The target is a DUF192 domain-containing protein from Bacillota, possibly just one domain of it.

Target sequence: MKKVKVYNASKNRIILGEAEIADTFFTRFRGLLGRKGLAADAGLIINPCNSVHMIGMRFPIDVIFVNRDNRICHIQHSMRKMSVSPVVRGARFVIEAPEGISKRLNIEMGDEIKIMIME

Starting nanobody (numbered sequentially, not by an antibody scheme): QVQLVESGGGLVQAGGSLRLSCAASGSISSNYDIGWYRQAPGKQRELVATIFSGGTKFYADSVKGRFTISRDNAKNTVYLQMNSLKPEDTAVYYCRHWVLTDEDILEYWGQGTQVTVSS

Modelled complex:
Amino acid sequence: MKKVKVYNASKNRIILGEAEIADTFFTRFRGLLGRKGLAADAGLIINPCNSVHMIGMRFPIDVIFVNRDNRICHIQHSMRKMSVSPVVRGARFVIEAPEGISKRLNIEMGDEIKIMIME
Amino acid sequence: QVQLVESGGGLVQAGGSLRLSCAASGSISSNYDIGWYRQAPGKQRELVATIFSGGTKFYADSVKGRFTISRDNAKNTVYLQMNSLKPEDTAVYYCRHWVLTDEDILEYWGQGTQVTVSS
């Protein structure tokens, strides 16, 4: 998977410094399954994606849904194990991020998200 | 559809300065993100600096305080001002733009410009 930084352009802030992007069918399907947790600046971008489930997950996460205009269109705070998000019809991709990050970093509906590829 | 052309590389003594340019042309949007990367012999390519459309700038720890990234929107050109150069900065420097599509990431690279810092 490619490593990326996630930038909140509306807040002029990097919100994830060590995220990964799932860019193959297998990596999109696997997601965070098998992991024991996320570091504070780690996360996973799944593209395309408009719904997530936590079946088989070992830890809770925040899930940030981003539309085709690169705007946050839904935030699922502290998704617990075995839960399922709604289908977010306008969402293009999701960011699976450390639990509570959305509140800690003031990540809000309508914020513009940018991705920077590391390598 | 997008072309990136680097220039400004060369041979310089340690402690010296160079300014790299990344000129963008083609189907690039007016609000684009550009990253500078470098690859030294025998090493993996690494991110050096990024400028986002919103003006936020990021620098690798190894170059903070020495390098400055900037943009001239009228010329569709991004600059990397490199001061206090060290032999460790010797590498081929690339600029890179990327676009997240519905199915994957499209990436555009320049050809690279050599920077050689002599002791």

All structures and outcomes here come from computation, and none is an assay measurement.

## Variant 1: D33G, F58W, I105S

With D33G in CDR1, F58W in CDR2 and I105S in CDR3, the nanobody is predicted to be a weaker binder than the parent sequence, here the starting design. Originally, Asp33 grazes target Lys114, Phe58 packs against target Ile14, and Ile105 lies on target Ile21 and Ile117. Serine probably covers those isoleucines poorly, but the variant has no reliable bound model and no single mutation can be blamed. All three are dropped.

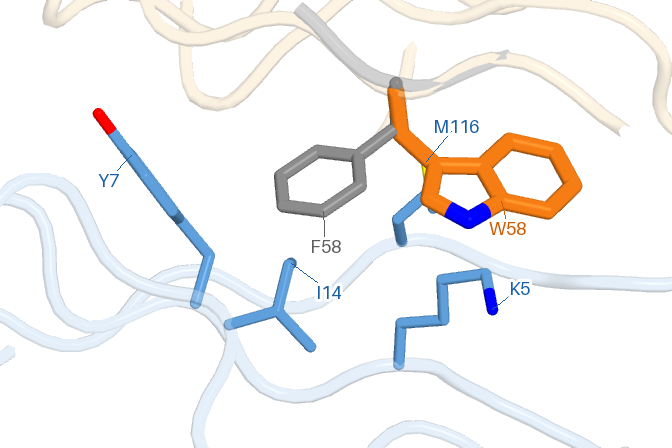
F58W overlaid on the parent's pose near target Tyr7, Ile14 and Met116, with the old side chain gray, the new one orange and target residues blue. The close-ups each come from a single predicted structure, whose polar contacts are dashed; only those that persist from model to model count as bonds in the text.

## Variant 2: E107K

E107K, in CDR3, appears detrimental to predicted binding. Glu107 forms a salt bridge with target Lys2, and the mutation would turn that attraction into repulsion. This is an inference, since the variant cannot be placed confidently on the target. Glu107 stays.

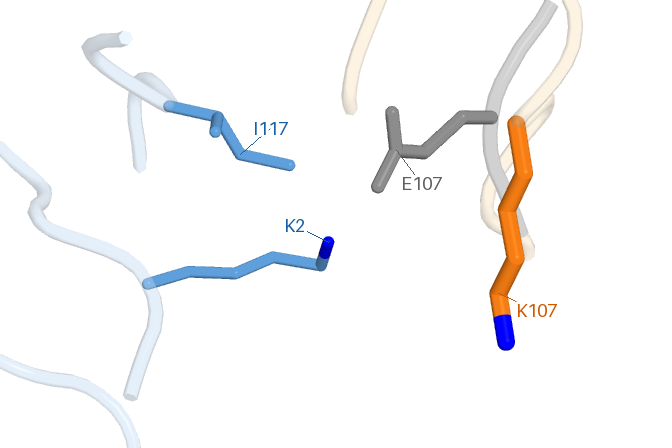
E107K overlaid on the parent's pose, beside target Lys2 and Ile117.

## Variant 3: R96A, L100D, E107Y

It seems that the CDR3 mutations R96A, L100D and E107Y are together highly unfavorable to predicted binding. In the parent sequence, Arg96 rests on target Ile117, while Leu100 packs against target Asn47, Arg92 and Phe93 and hydrogen-bonds to Arg92 through its backbone.

No dependable pose emerges. Plausibly, alanine is too short, aspartate suits the aromatic neighbor poorly, and tyrosine cannot replace Glu107's charge pairing with target Lys2. The set is rejected.

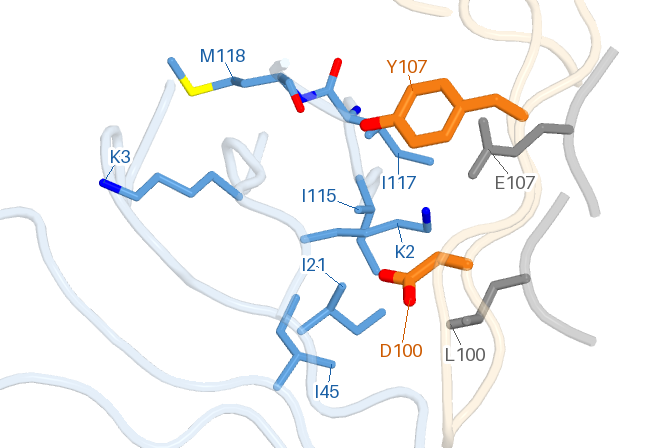
L100D and E107Y overlaid on the parent's pose, with target residues including Lys2, Ile21, Ile115 and Ile117.

## Variant 4: T56S

Carrying T56S in CDR2, the binder is expected to attach more firmly. Thr56 packs against target Tyr7, whereas serine, a methyl group smaller, only brushes Tyr7 and Ala9. The contacts do not explain the gain. This variant becomes the parent sequence.

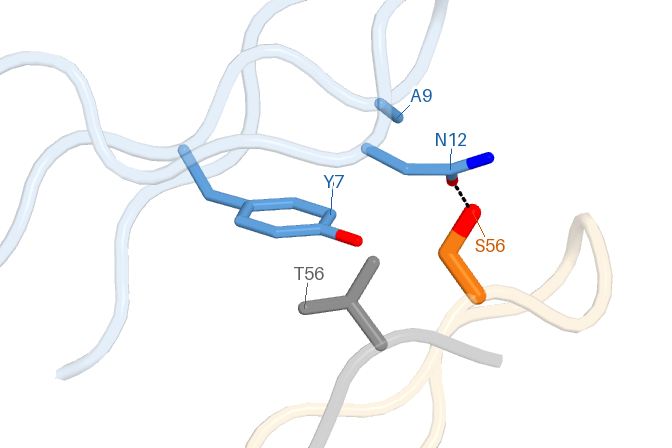
T56S near target Tyr7, Ala9 and Asn12.

## Variant 5: F52W, W98Y, I105L

Predicted affinity after F52W in CDR2, plus W98Y and I105L in CDR3, stands below that of the parent sequence. Trp52 keeps phenylalanine's contacts with target Tyr7, Lys114 and Met116. Tyr98 preserves tryptophan's hydrogen bond to the target Ile115 backbone and its packing on Ile115 and Ile117, but misses Met116. Leu105 holds target Ile117 and lets go of Ile21.

The binder's Leu47 and Thr50 also leave Met116, and its Ser53 loses a hydrogen bond to Lys114. Even conservative swaps seem able to loosen this hydrophobic fit when combined, and none is kept.

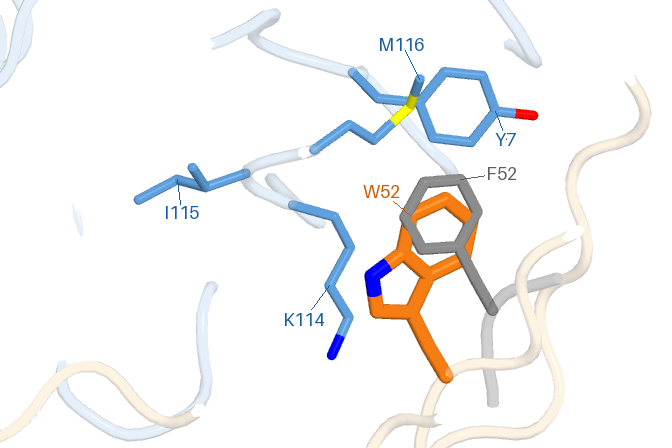
F52W among target Tyr7, Lys114, Ile115 and Met116.

## Variant 6: F52M, S56Q, W98F

Incorporating F52M and S56Q in CDR2 with W98F in CDR3 is predicted to reduce affinity. Met52 retains target Tyr7 and Lys114 but not Met116, and Gln56 packs on Tyr7, which serine only skimmed. Phe98 reaches target Ile21 but gives up Met116 and, having no ring NH, the hydrogen bond to Ile115.

CDR3 picks up contacts with target Asp23, Asn47 and Arg68, while packing is lost from binder Tyr37 to Ile117, Leu47 to Met116 and Leu100 to Arg92. The new contacts apparently cannot offset the losses, so the parent sequence stands.

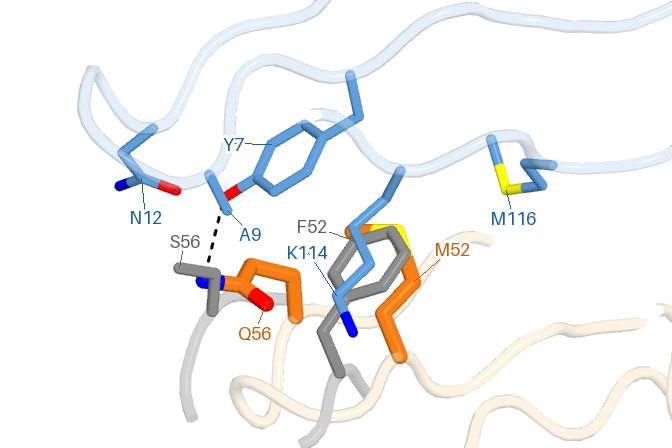
F52M and S56Q near target Tyr7, Ala9, Lys114 and Met116.

## Variant 7: W98K

With W98K in CDR3, the nanobody is predicted to be a far weaker binder than the parent sequence. Trp98 lies across target Ile115, Met116 and Ile117 while hydrogen-bonding to that strand's backbone. The variant's position on the target is uncertain, but a flexible, charged lysine is probably a poor substitute for a broad ring on this nonpolar surface. Trp98 is retained.

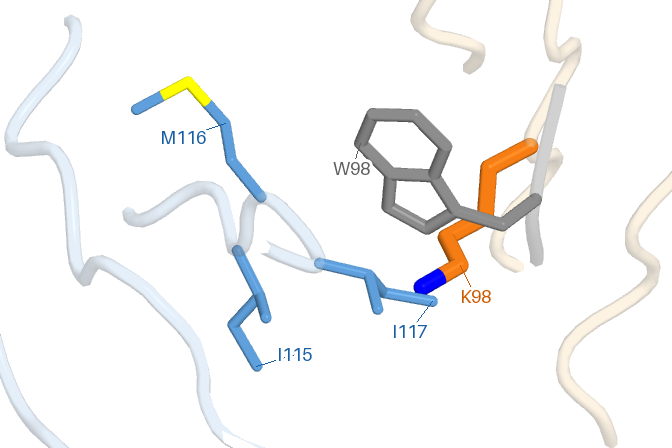
W98K overlaid on the parent's pose, against target Ile115, Met116 and Ile117.

## Variant 8: E103T

E103T, in CDR3, appears inconsequential for predicted binding. Both glutamate and threonine only graze target Asp23, Arg28 and Asn47, so the charge here seems to matter little. The parent sequence keeps Glu103.

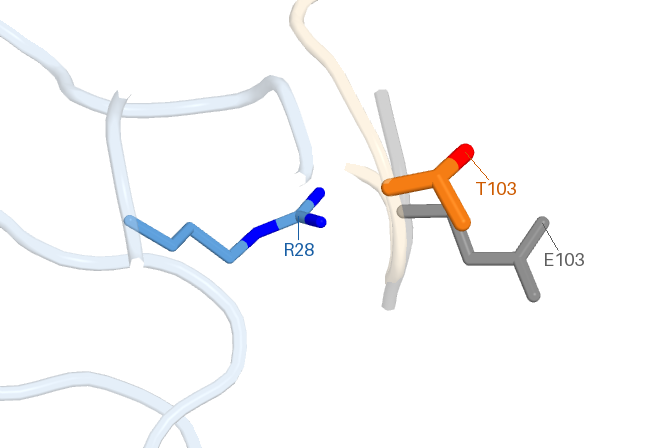
E103T near target Arg28.

## Variant 9: D104G

It seems that D104G, placed in the parent sequence's CDR3, is favorable to predicted binding. Asp104 lightly touches target Asn47, and glycine lightly touches both Asn47 and Asp23. Binder Leu100 actually loses its packing on target Arg92, so added packing is not the explanation.

Glycine may let the loop adopt a more comfortable backbone shape, and it also removes a negative charge near Asp23. The mutation is carried forward alongside Ser56.

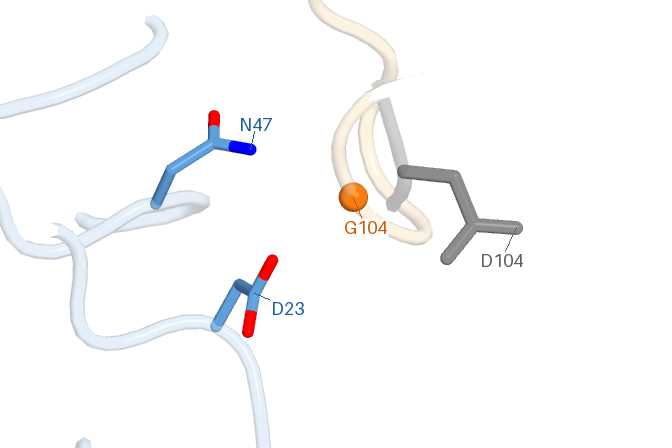
D104G near target Asp23 and Asn47.

## Variant 10: F58E, W98Y, E107Y

Carrying F58E in CDR2 with W98Y and E107Y in CDR3, the binder is expected to attach much less firmly. The parent sequence has Phe58 on target Ile14 and Met116, Trp98 on the Ile115 to Ile117 strand, and Glu107 paired with target Lys2.

The variant yields no trustworthy complex and is discarded. A charge on the nonpolar patch, a smaller ring and a missing salt bridge could all contribute.

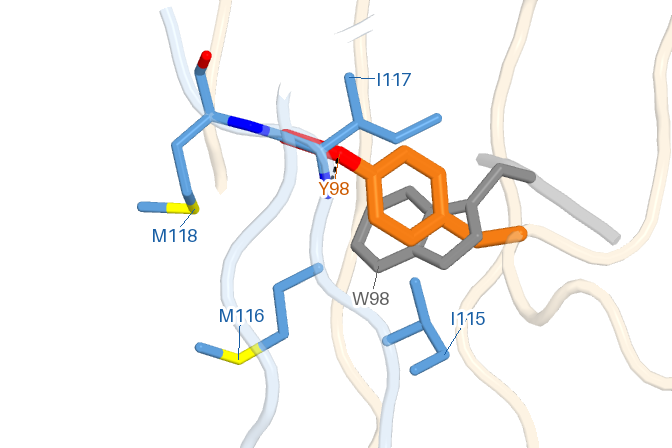
W98Y beside target Ile115, Met116, Ile117 and Met118.

## Variant 11: F52V

Predicted affinity after F52V, in CDR2, falls below that of the parent sequence. Phenylalanine spans target Tyr7, Lys114 and Met116, but valine reaches only Lys114. Binder Leu47 also shifts from target Met116 to Met118, and Ile105 trades target Lys2 for Asp23. Being hydrophobic is apparently not enough without the ring's reach, so Phe52 stays.

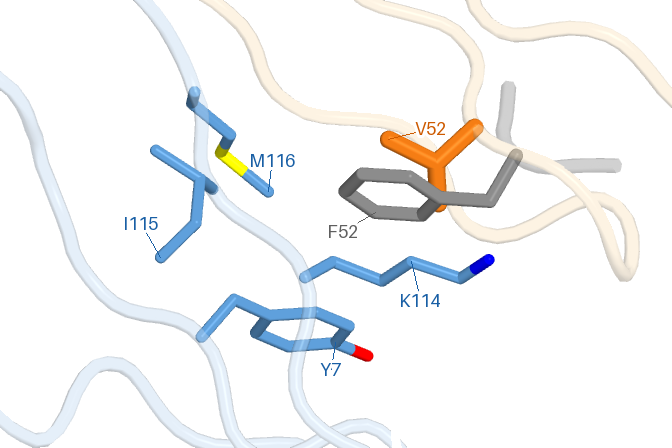
F52V with target Tyr7, Lys114, Ile115 and Met116.

## Variant 12: G104V

Incorporating G104V in CDR3 is expected to lower affinity. Glycine skims target Asp23 and Asn47, and valine only Asp23. Valine is uncharged too, so glycine's advantage over aspartate may owe more to small size or backbone freedom than to charge removal. Gly104 remains.

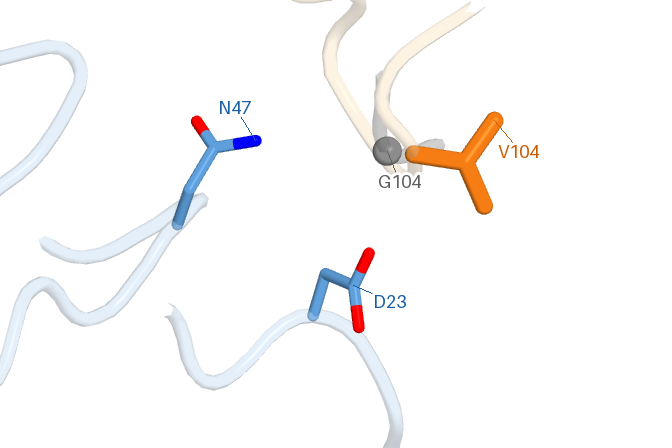
G104V near target Asp23 and Asn47.

## Variant 13: V99L

With V99L in CDR3, the nanobody is predicted to be about as effective a binder as the parent sequence. Neither side chain makes lasting contact with the target, so the extra carbon presumably has nothing to grip. Val99 is kept.

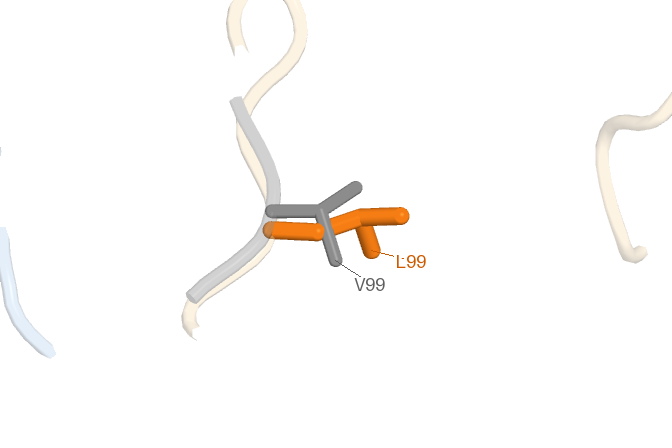
V99L, with no target residue close enough to draw.

## Variant 14: I34V, S56T, L106D

The combination of I34V in CDR1, S56T in CDR2 and L106D in CDR3 appears beneficial to predicted binding. Positions 34 and 106 have no persistent target contact before or after. Position 56 moves from packing on target Tyr7, as serine does by this stage, to packing on Ala9. Binder Ile105 gains target Ile115, while Arg96 loses a hydrogen bond to the target Glu119 backbone.

An indirect adjustment of the loops is possible, but no one mutation can take the credit. In particular, this does not show that threonine alone beats serine, given variant 4. All three enter the parent sequence.

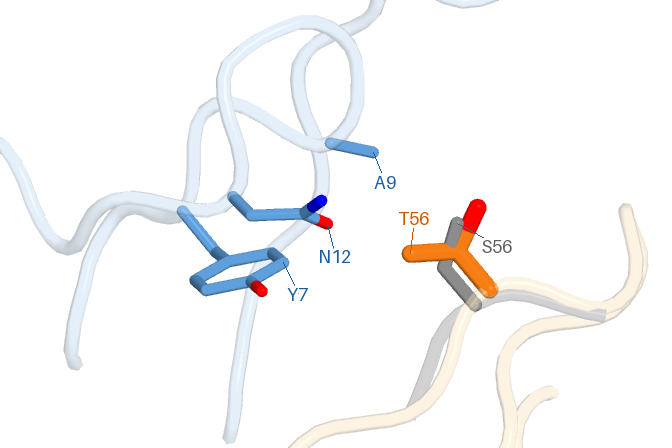
S56T near target Tyr7, Ala9 and Asn12.

## Variant 15: S53G, L100G, G104A

It seems that S53G in CDR2, combined with L100G and G104A in CDR3, is very unfavorable to predicted binding. Ser53 hydrogen-bonds to target Lys114, Leu100 packs on target Asn47 and Phe93 with a backbone hydrogen bond to Arg92, and Gly104 sits lightly by Asp23 and Asn47.

No convincing bound arrangement is found. The new glycines remove two contacting side chains, and alanine may restrict the loop, though these effects cannot be separated. None is adopted.

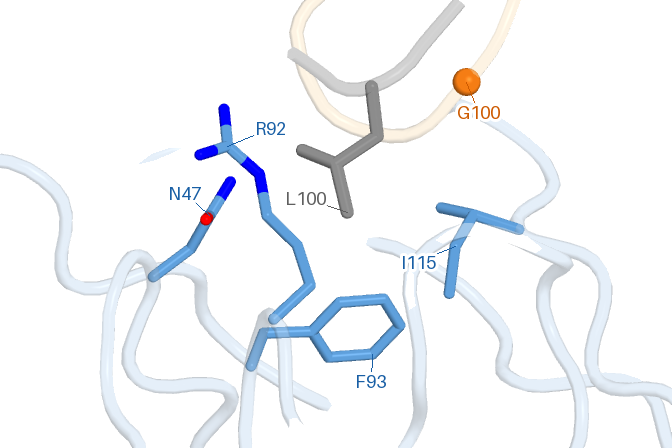
L100G with target Asn47, Arg92, Phe93 and Ile115.

## Variant 16: F52H

Carrying F52H in CDR2, the binder is predicted to hold the target less firmly. Like valine, histidine keeps target Lys114 but loses Tyr7 and Met116. Binder Leu47 and Thr50 also come off Met116, and Asp33 loses its salt bridge to Lys114.

New contacts form from the binder's Ser53 backbone to Lys114, Thr56 to Tyr7 and Leu100 to target Ile21, but they apparently fall short. A smaller, more polar ring seems ill suited here, and Phe52 is retained.

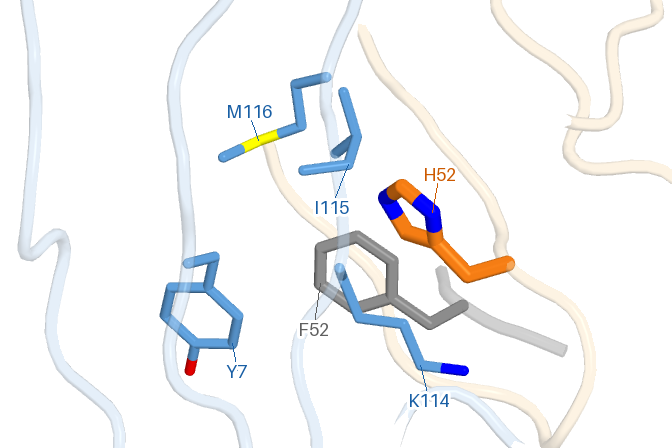
F52H among target Tyr7, Lys114, Ile115 and Met116.

## Variant 17: E103D

Predicted affinity after E103D, in CDR3, is about level with that of the parent sequence. Neither residue contacts the target consistently, which fits the tolerance seen with threonine. Glu103 stays.

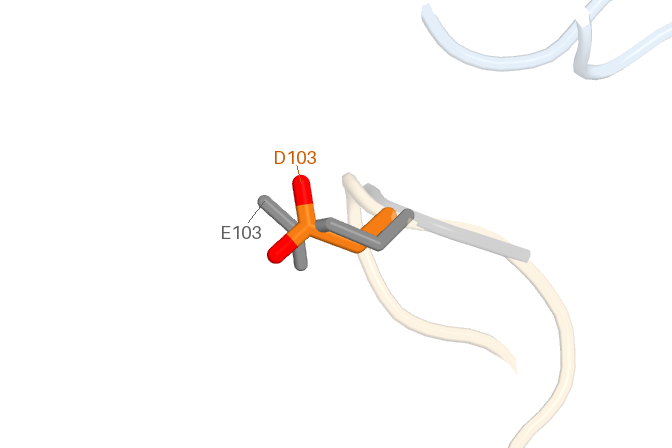
E103D, with no target residue near enough to show.

## What the predictions favor

The best design is variant 14, which has a confidently modelled interface and is predicted to bind far better than the start. It carries I34V, D104G and L106D, with position 56 back to threonine.

Final sequence: QVQLVESGGGLVQAGGSLRLSCAASGSISSNYDVGWYRQAPGKQRELVATIFSGGTKFYADSVKGRFTISRDNAKNTVYLQMNSLKPEDTAVYYCRHWVLTDEGIDEYWGQGTQVTVSS

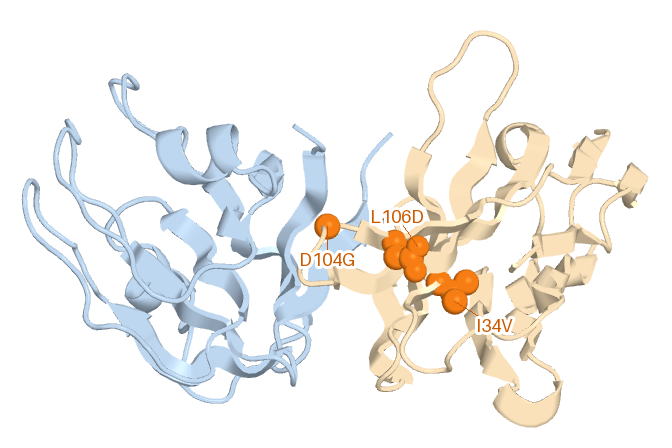
The final complex, with the target pale blue, the binder pale orange and side chains that differ from the start as orange spheres.

The predictions favor nonpolar coverage of the target strand from Ile115 to Ile117. Binder Trp98 supplies a broad ring and a hydrogen bond to the strand's backbone, and framework Tyr37 adds another such bond. Phe52 and Phe58 cover target Tyr7 and Met116, with Leu47 and Thr50 also on Met116. Aliphatic Ile105 meets target Ile21, Ile115 and Ile117, and Leu100 meets Phe93, although Phe58, Leu100 and Ile105 are only mutated in combinations.

Around this core, the models pair binder acids with target bases: Glu107 with Lys2, Asp33 with Lys114 and Asp102 with Arg68. Only the first is probed by a single mutation. Glycine is preferred at 104, while 99 and 103 tolerate the swaps tried.

The predictions argue against lysine at 98 or 107, smaller or more polar residues at 52, valine at 104, and combinations that uncover target Met116.